Client: My target is the SUI1 domain of translation machinery-associated protein 22 from Aspergillus clavatus: VQIKRVERNKRKHVTVITGLEVHGLENKKVAKELGKKFATGSSVTKSPAGVEEITVQGDVSEDVQEWLLEVY

My starting design is an antibody Fv, numbered sequentially along each chain: VH: QVQLVQSGSEVKKPGASVKVSCKASGYDFKWYTISWVRQAPGQGLEWMGWIWSLFDLQKYGNNLQGRVTVTTDTSTATAYMEVRSLTSDDTAVYYCARGGGFGGGGGLAVWGQGTLVTVSS VL: DVVMTQSPLSLPVTLGQPASISCRSSQSLVASFGNNYLNWFQQRPGQSPRRLIYKASNRDSGVPDRFSGSGSGTTFTLKISRVEAEDVGIYYCMQNLQSPPTFGQGTKVEIK

Modelled complex:
């Protein structure tokens, strides 16, 4: 599992999550719940390598890491 | 406040099963895992497994995976842990504890009062 | 599994004096954002464990400030600046970075 904070511009960030599938988590469900929890945009996309990614608007990377810690 | 209340102590014979309940209150139950930890008399703590009702997902500790089942009833905010094929080595206090979730580092922040399970012939 | 080793296993202390408990892990407990996922628990006689410290150095709400945690990587310390009678019990470290979470053997603190 990788959780990255990506800066889009000054003070605007997104949080990108990969690798949840190997632990039995469904990316669409995780994205939906994160969007609800943080009241923000959250979606599933594919990288150029075909790997599904969850993108959550905002800098919530540490919160997400702790939320998923026991999974991985 | 956040609270985990477990079912009462049990005395079982070898070969039986035991099911311990853990009722949660004071927080959004589905959002956090519930872990189960046991402690044999005079011994240390052994993590047994967890369940996450939000994702209908569970994981188990090594050596116990074949005999332990964890479940939840989200409508009553209750977690259950069952150990099958009990032996005297399973005599222990069994704890539930709230694990993963937002804030607090994810590491077993709140514990139930414990349930003593005694296995004797 | 990550092996957690505590020392000492028995710690007789004098009231009002400092106490120190060490915990070592077989693998680094540093996560990708720099946090160390090491916890300290207190178990008073006849009671459930109570978390004192999370992420190596963060004190839980309601935990007296005489308790402090430090360390990083593989070596961690719990300190009690002035031991009080209610501090008697068994103290455990636990890592929650890698599955399964694993505990140290415990350190029994008692008043001599």
């Amino acid at each position: 599992v990788q959780i990255k904070r990506v800066e889009r511009n000054k003070r605007k960030h997104v949080t990108v999550i990969t690798g949840l599938e190997v632990h039995g988590l469904e990316n669409k469900k995780v994205a939906k719940e994160l969007g609800k929890k943080f009241a923000t945009g959250s979606s599933v996309t594919k990288s150029p390598a075909g790997v599904e990614e969850i993108t959550v608007q905002g800098d919530v990377s540490e919160d997400v890491q702790e939320w998923l810690l026991e999974v991985y | 406040q956040v609270q985990l209340v477990q079912s009462g102590s049990e005395v079982k014979k070898p070969g039986a099963s035991v099911k311990v309940s853990c009722k949660a209150s004071g927080y959004d139950f589905k959002w956090y895992t519930i872990s189960w930890v046991r402690q044999a008399p005079g011994q240390g703590l052994e993590w047994m497994g967890w369940i996450w009702s939000l994702f209908d997902l569970q994981k188990y500790g090594n050596n116990l995976q074949g005999r332990v089942t964890v479940t939840t009833d989200t409508s009553t905010a209750t977690a259950y842990m069952e150990v099958r094929s009990l032996t005297s080595d399973d005599t222990a206090v069994y704890y539930c504890a709230r694990g993963g979730g937002f804030g607090g580092g994810g590491g077993l922040a709140v514990w139930g009062q414990g349930t003593l399970v005694t296995v004797s012939s | 599994d990550v092996v957690m080793t505590q020392s000492p296993l028995s710690l007789p202390v004098t009231l009002g004096q400092p106490a120190s408990i060490s915990c070592r892990s077989s693998q680094s407990l540093v996560a990708s954002f720099g946090n160390n996922y090491l916890n300290w628990f207190q178990q008073r006689p006849g009671q459930s464990p109570r978390r004192l410290i999370y992420k190596a150095s963060n004190r839980d709400s309601g935990v007296p400030d005489r308790f402090s945690g430090s360390g990083s990587g593989t070596t961690f310390t719990l300190k009690i600046s002035r031991v009080e009678a209610e501090d008697v019990g068994i103290y455990y470290c636990m890592q929650n970075l890698q599955s399964p979470p694993t505990f140290g053997q415990g350190t029994k603190v008692e008043i001599k």

How does it sit?

Consultant: Every structure and effect here comes from a computed model of the interface, with nothing measured. Heavy-chain Trp31, Trp52, Phe55 and Phe102 surround the target's Trp67, and some also reach the helical stretch from Lys29 to Phe38. Heavy-chain Thr33 and Trp50 meet the target's Glu70, in a loop at the end of the sequence. Light-chain Phe33, Tyr37 and Lys55 lie along the acidic helix carrying the target's Glu62 and Glu66.

Client: Is there any binding benefit from heavy-chain tryptophan 52 to phenylalanine?

Consultant: None, it's a large predicted liability. Trp52, in CDR-H2, rests against the target's Trp67, Leu68 and Val71, and the mutant cannot be placed reliably. The smaller ring probably covers too little of that hydrophobic patch.

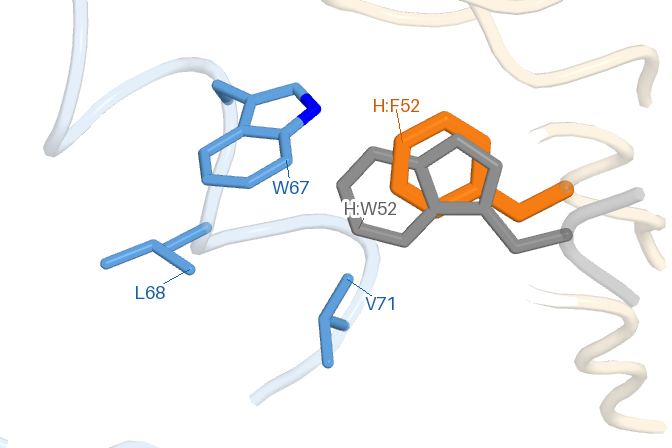
Heavy-chain tryptophan 52 to phenylalanine beside target Trp67, Leu68 and Val71, with the old side chain gray, the new one orange and target residues blue. Each close-up shows one of several predicted models, with close polar atoms joined by dashes; the text goes by what most predictions agree on, which may be fewer bonds.

Client: With heavy-chain tryptophan 31 to tyrosine and leucine 54 to threonine, how does binding compare with the running best, still the starting design?

Consultant: It is predicted to bind far worse. Trp31 lies against the target's Glu33, Lys37 and Trp67, and Leu54 against Glu33 and Trp67. Both replacements offer less nonpolar surface, but the mutant's placement is uncertain and neither can be singled out.

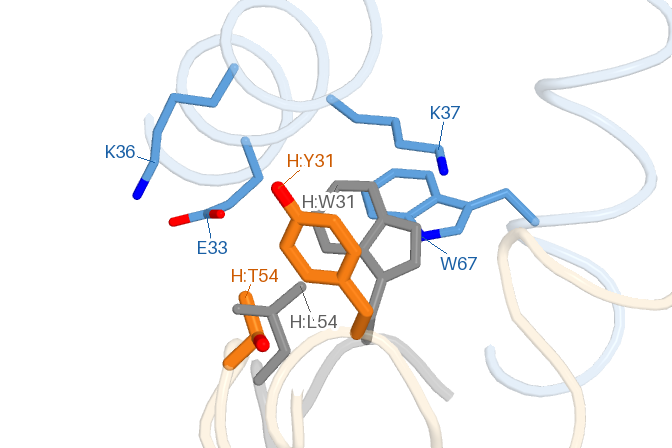
Heavy-chain tryptophan 31 to tyrosine and leucine 54 to threonine, with target Glu33, Lys36, Lys37 and Trp67.

Client: Is light-chain glutamine 98 to leucine neutral for binding?

Consultant: Yes, it's predicted to be neutral, and is not kept. Either side chain at this CDR-L3 position only grazes the target's Tyr72, so its polarity seems to matter little.

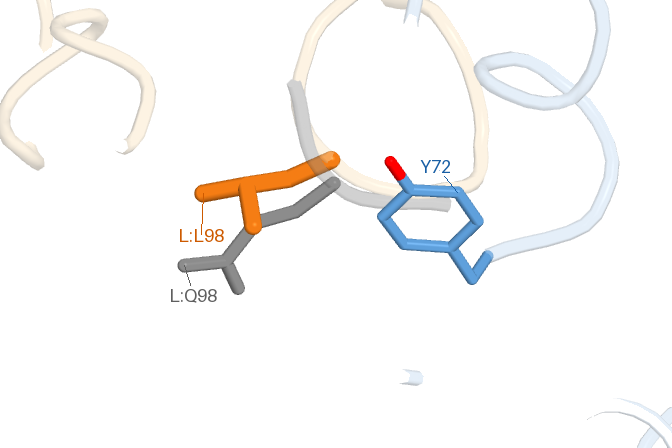
Light-chain glutamine 98 to leucine, with target Tyr72.

Client: Would light-chain asparagine 96 to aspartate count as affinity-maturing?

Consultant: No, it erodes predicted affinity. Asn96 just brushes the target's Leu69, and with aspartate the model has no dependable arrangement. A negative charge may be unwelcome near the target's Glu66 and Glu70.

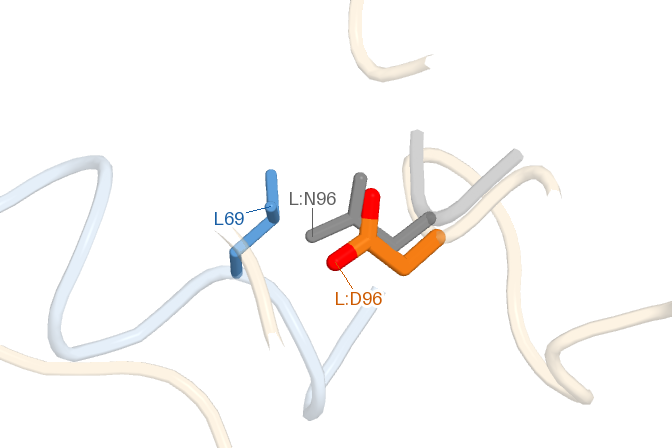
Light-chain asparagine 96 to aspartate, with target Leu69.

Client: What does heavy-chain threonine 33 to arginine do to complex formation?

Consultant: Complex formation is predicted to be favoured, and this becomes the running best. Thr33, in CDR-H1, hydrogen-bonds to the target's Glu70, whereas arginine reaches the backbone of Trp67 and Leu69. Its long, positive side chain plausibly suits the carbonyls exposed where the helix ends. Glu70 meanwhile gains a hydrogen bond from heavy-chain Trp50.

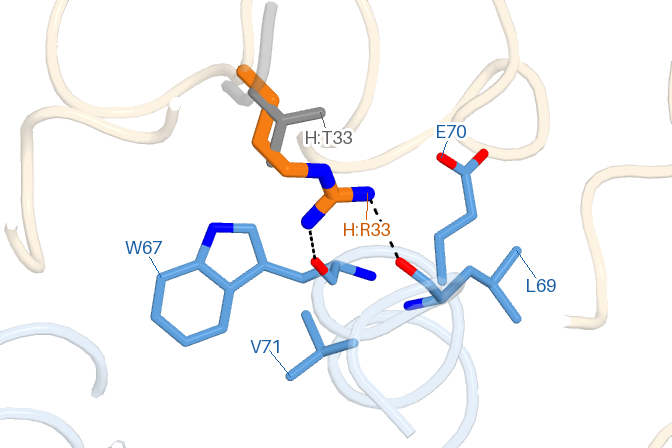
Heavy-chain threonine 33 to arginine, with target Trp67, Leu69, Glu70 and Val71.

Client: Any benefit from light-chain asparagine 35 to threonine with serine 99 to valine?

Consultant: No predicted benefit and no harm, so the running best stands. Position 35 loses its hydrogen bond to the target's Glu62. Position 99 loses one to the Glu70 backbone but stays against that residue. Light-chain Asn96 gains a bond to Glu70, which may help compensate.

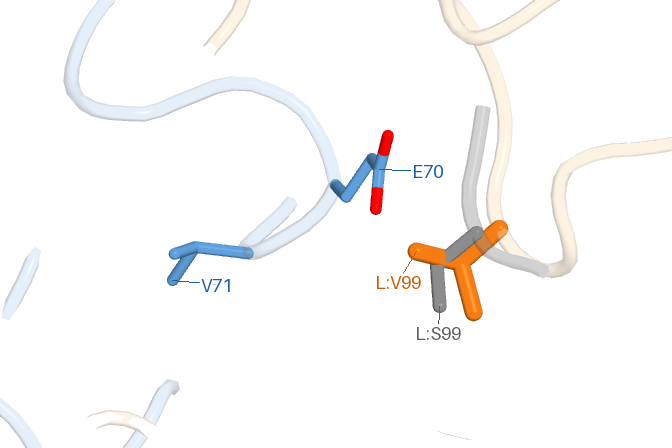
Light-chain serine 99 to valine, with target Glu70 and Val71.

Client: How does the binder compare after light-chain alanine 31 to glycine, asparagine 35 to threonine, methionine 94 to lysine and asparagine 96 to serine?

Consultant: It is predicted to bind better, and all four changes enter the running best. Met94 has no lasting target contact, but Lys94 forms a salt bridge with the target's Glu70, and Ser96 adds a hydrogen bond to it. Thr35 bonds to Glu62 as asparagine does, and position 31 still skims Gln65. Pairing Glu70's charge is an attractive explanation, though no single change can take the credit.

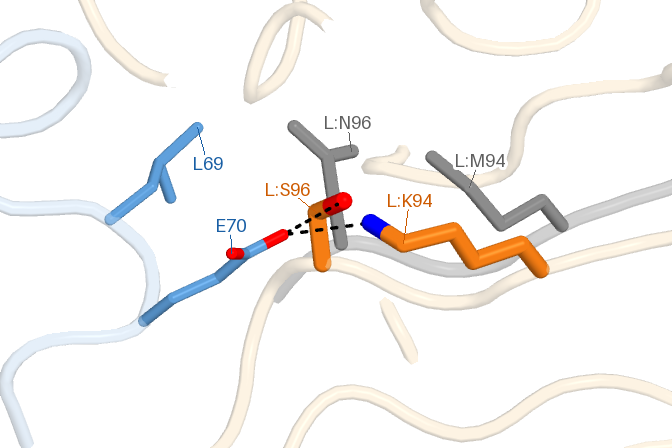
Light-chain asparagine 96 to serine and methionine 94 to lysine, with target Leu69 and Glu70.

Client: Is light-chain serine 99 to valine neutral by itself?

Consultant: Yes, neutral in the prediction, so serine stays. Valine gives up hydrogen bonds to the backbone of the target's Glu70 and Tyr72 but still nestles against both. Heavy-chain Lys59 gains a bond to the Val71 backbone, perhaps offsetting the loss.

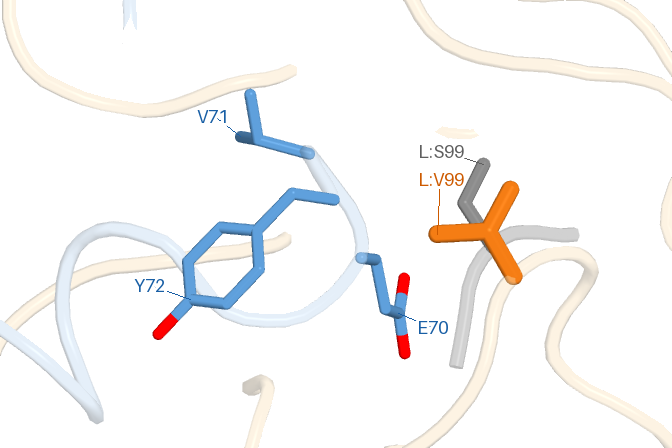
Light-chain serine 99 to valine, with target Glu70, Val71 and Tyr72.

Client: Would heavy-chain arginine 33 to asparagine with light-chain glycine 31 to alanine mature affinity?

Consultant: No, predicted affinity falls sharply. Asn33 bonds to the target's Glu70 in place of the Trp67 and Leu69 backbone, while Ala31 skims Gln65 just as glycine does. Losing arginine's reach and charge is the likelier cause, though it isn't isolated.

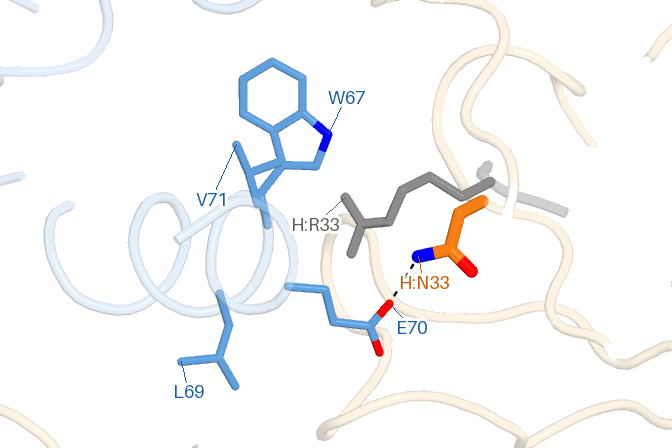
Heavy-chain arginine 33 to asparagine, with target Trp67, Leu69, Glu70 and Val71.

Client: What is the outlook for the complex with light-chain serine 32 to isoleucine, lysine 94 to tyrosine, serine 96 to lysine and leucine 97 to tyrosine?

Consultant: Its formation is predicted to be strongly disfavoured. In the running best, Lys94 and Ser96 engage the target's Glu70, Ser32 bonds to Gln65 through its backbone, and Leu97 makes only glancing contact. The mutant has no trustworthy fit. Removing Glu70's salt-bridge partner and crowding the loops could both contribute.

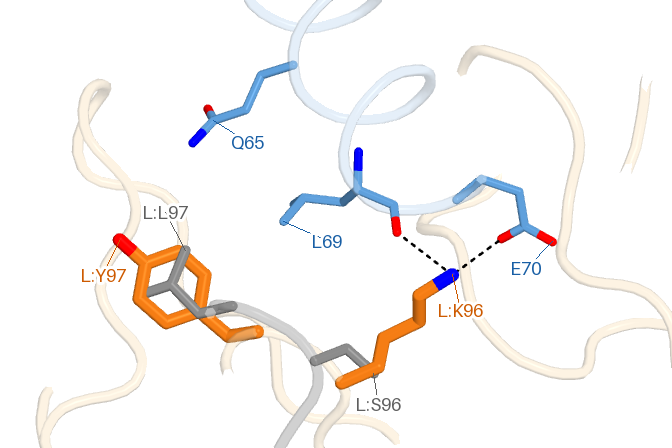
Light-chain serine 96 to lysine and leucine 97 to tyrosine, with target Gln65, Leu69 and Glu70.

Client: Is anything gained from heavy-chain arginine 33 to threonine with light-chain glycine 31 to aspartate?

Consultant: Nothing, the pair is a large predicted liability. Thr33 returns to the target's Glu70, abandoning the backbone bonds to Trp67 and Leu69. That agrees with the earlier preference for arginine. Asp31 hardly meets the target's Gln65, but its charge beside an acidic helix may add to the cost.

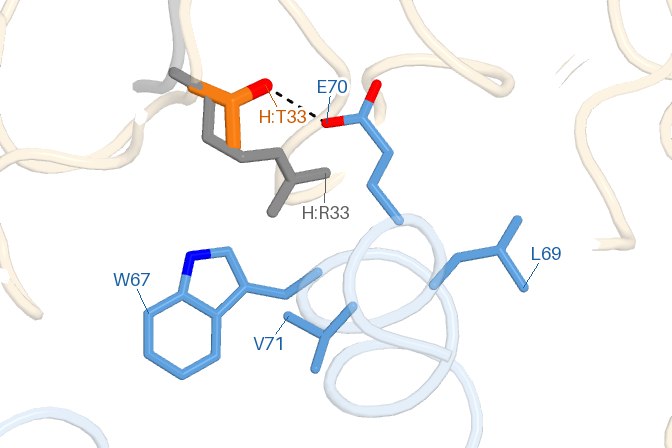
Heavy-chain arginine 33 to threonine, with target Trp67, Leu69, Glu70 and Val71.

Client: How does binding compare following heavy-chain tryptophan 50 to valine, plus light-chain glycine 31 to leucine, tyrosine 37 to histidine and glutamine 98 to isoleucine?

Consultant: It is expected to be far worse than for the running best. Trp50 covers the target's Glu70 and Val71 and bonds to the Glu70 backbone, while valine scarcely reaches Val71. His37 bonds to Gln65 instead of Glu66, Leu31 presses against Gln65, and Ile98 drifts from Tyr72. The lost tryptophan ring is a plausible culprit, but the changes can't be separated.

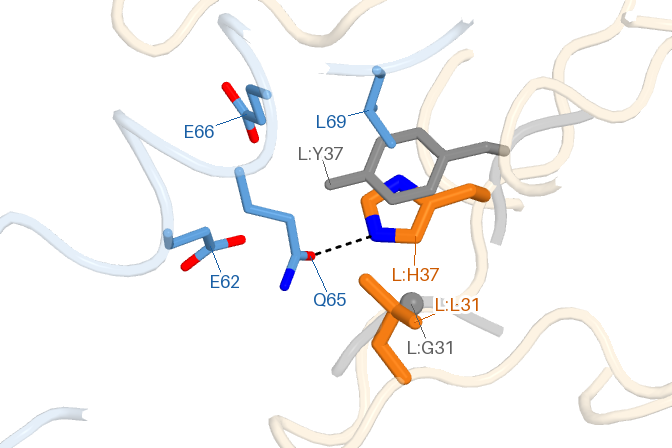
Light-chain tyrosine 37 to histidine and glycine 31 to leucine, with target Glu62, Gln65, Glu66 and Leu69.

Client: Is heavy-chain glycine 103 to leucine with light-chain glycine 31 to leucine neutral?

Consultant: No, it's predicted to be severely detrimental. Gly103 bonds to the target's Glu66 through its backbone, Gly31 lies near Gln65, and the mutant's position is unresolved. The glycine-rich CDR-H3 may need to approach too closely for a leucine, although light-chain Leu31, present in the previous mutant too, could share the blame.

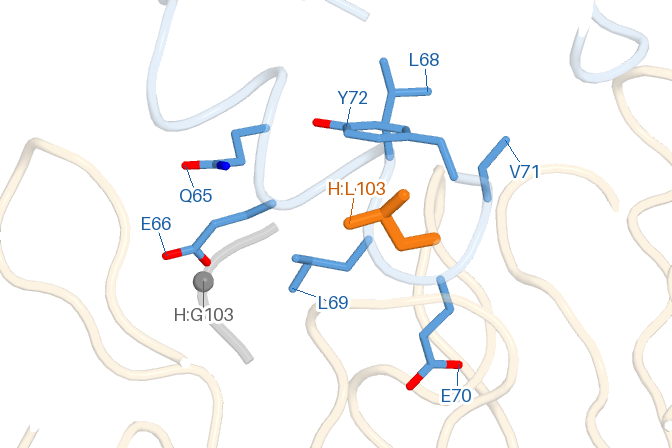
Heavy-chain glycine 103 to leucine laid onto the earlier design's pose, with target Gln65, Glu66 and Leu68 through Tyr72.

Client: Would you call heavy-chain leucine 57 to isoleucine affinity-maturing?

Consultant: No, predicted affinity stays flat, and leucine remains. Both isomers sit against the target's Gly24 and Leu25, so this loop apparently accepts either hydrophobic shape.

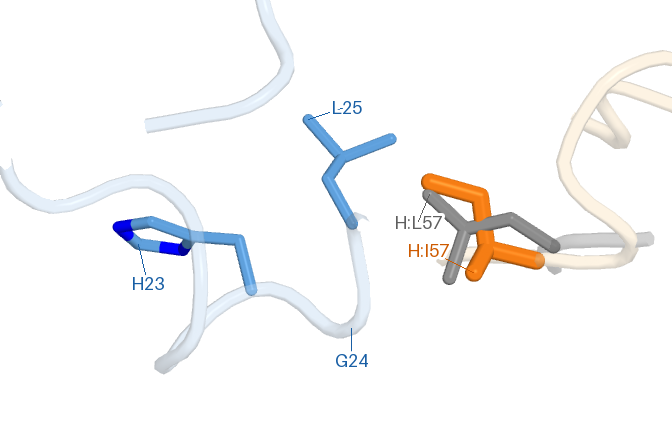
Heavy-chain leucine 57 to isoleucine, with target His23, Gly24 and Leu25.

Client: How would light-chain serine 99 to alanine affect complex formation?

Consultant: It is predicted to leave it essentially unaffected, so serine stays. Alanine loses the bond to the target's Glu70 backbone, but keeps contact with Glu70 and Tyr72 and the backbone-to-backbone bond with Tyr72. The hydroxyl looks dispensable.

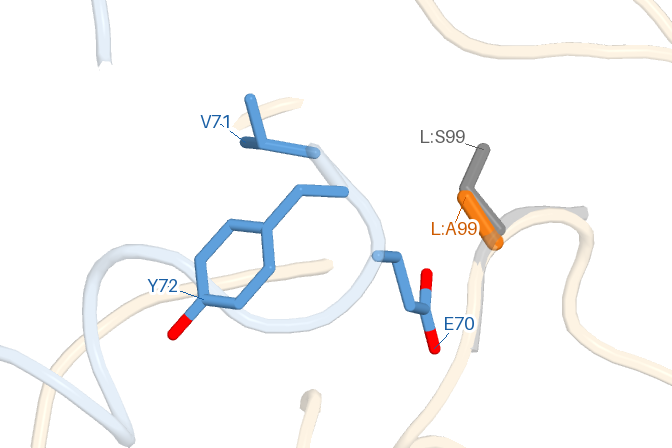
Light-chain serine 99 to alanine, with target Glu70, Val71 and Tyr72.

Client: Any binding benefit from light-chain serine 99 to threonine?

Consultant: Neither benefit nor harm is predicted, and the running best holds. Threonine keeps a hydroxyl and bonds to the backbone of the target's Glu70 and Tyr72, though it sits less snugly. The position seems to tolerate small side chains, polar or otherwise.

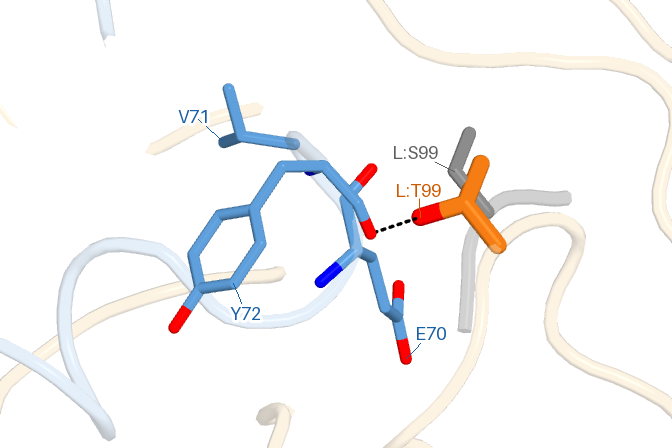
Light-chain serine 99 to threonine, with target Glu70, Val71 and Tyr72.

Client: How does the binder compare with heavy-chain arginine 33 to glutamine, plus light-chain phenylalanine 33 to glycine, leucine 97 to asparagine and serine 99 to glycine?

Consultant: It is predicted to bind far worse, with no credible placement. It gives up the arginine that bonds to the target's backbone, and the ring spanning the target's Ile3, Ser61, Glu62 and Gln65. Either loss might suffice. Leu97's contacts are faint and Ser99 has been tolerant, though neither change can be cleared.

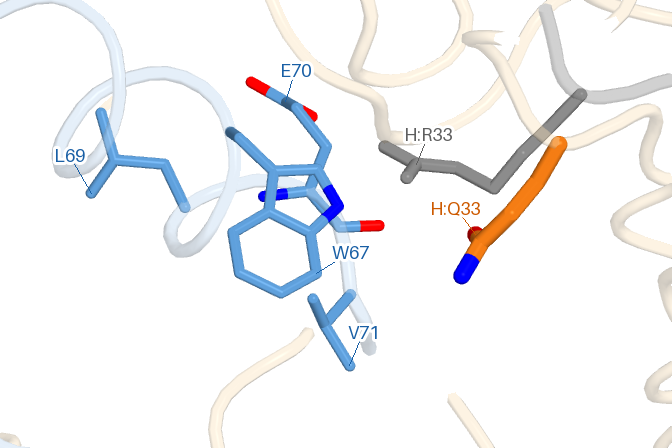
Heavy-chain arginine 33 to glutamine, with target Trp67, Leu69, Glu70 and Val71.

Client: Is heavy-chain tryptophan 31 to tyrosine with light-chain serine 99 to valine neutral?

Consultant: No, it's predicted to be beneficial, and both changes join the running best. Tyr31 trades tryptophan's contact with the target's Lys37 and Trp67 for a hydrogen bond to Lys36, a natural partner for its hydroxyl. Val99 again rests against the target's Glu70 and Tyr72. Valine alone is neutral on this background, which points to tyrosine, at least in this pairing. It also casts suspicion on heavy-chain Thr54 in the earlier tyrosine mutant, though that background differs.

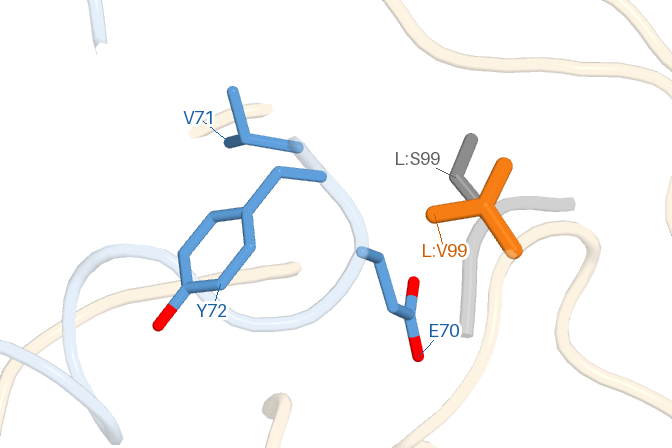
Light-chain serine 99 to valine, with target Glu70, Val71 and Tyr72.

Client: Which design is best overall?

Consultant: That last mutant, which is confidently modelled and predicted to bind far better than the start. It carries heavy-chain Tyr31 and Arg33, and light-chain Gly31, Thr35, Lys94, Ser96 and Val99.

Its sequence is: VH: QVQLVQSGSEVKKPGASVKVSCKASGYDFKYYRISWVRQAPGQGLEWMGWIWSLFDLQKYGNNLQGRVTVTTDTSTATAYMEVRSLTSDDTAVYYCARGGGFGGGGGLAVWGQGTLVTVSS VL: DVVMTQSPLSLPVTLGQPASISCRSSQSLVGSFGTNYLNWFQQRPGQSPRRLIYKASNRDSGVPDRFSGSGSGTTFTLKISRVEAEDVGIYYCKQSLQVPPTFGQGTKVEIK

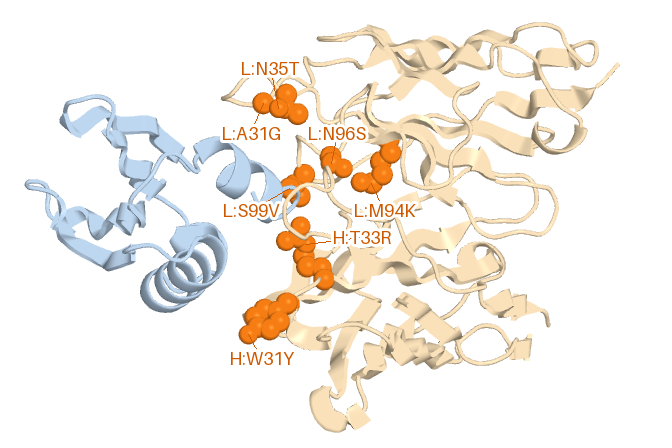
The whole final complex, with the target pale blue, the binder pale orange and side chains that differ from the start as orange spheres.

Client: So what does this target want from a binder?

Consultant: The predictions favour large hydrophobic side chains around the target's Trp67 and Val71, most clearly tryptophan at heavy-chain 52, alongside Trp50, Phe55 and Phe102. They favour arginine at heavy-chain 33 for the backbone at the helix end, and tyrosine at heavy-chain 31 for the target's Lys36.

The acidic surface appears to want positive charges and hydrogen-bond donors: light-chain Lys94 and Ser96 for the target's Glu70, and light-chain Lys55 and the heavy-chain CDR-H3 glycine backbone for Glu66. Light-chain Phe33 covers the start of that helix. Heavy-chain 57 and light-chain 98 and 99 tolerate modest substitutions.

The predictions argue against shrinking heavy-chain Trp52, shortening heavy-chain Arg33 or putting a negative charge at light-chain 96. Less certainly, since these changes come in groups, they discourage removing the other interface rings or putting bulky side chains at heavy-chain 103 and light-chain 31.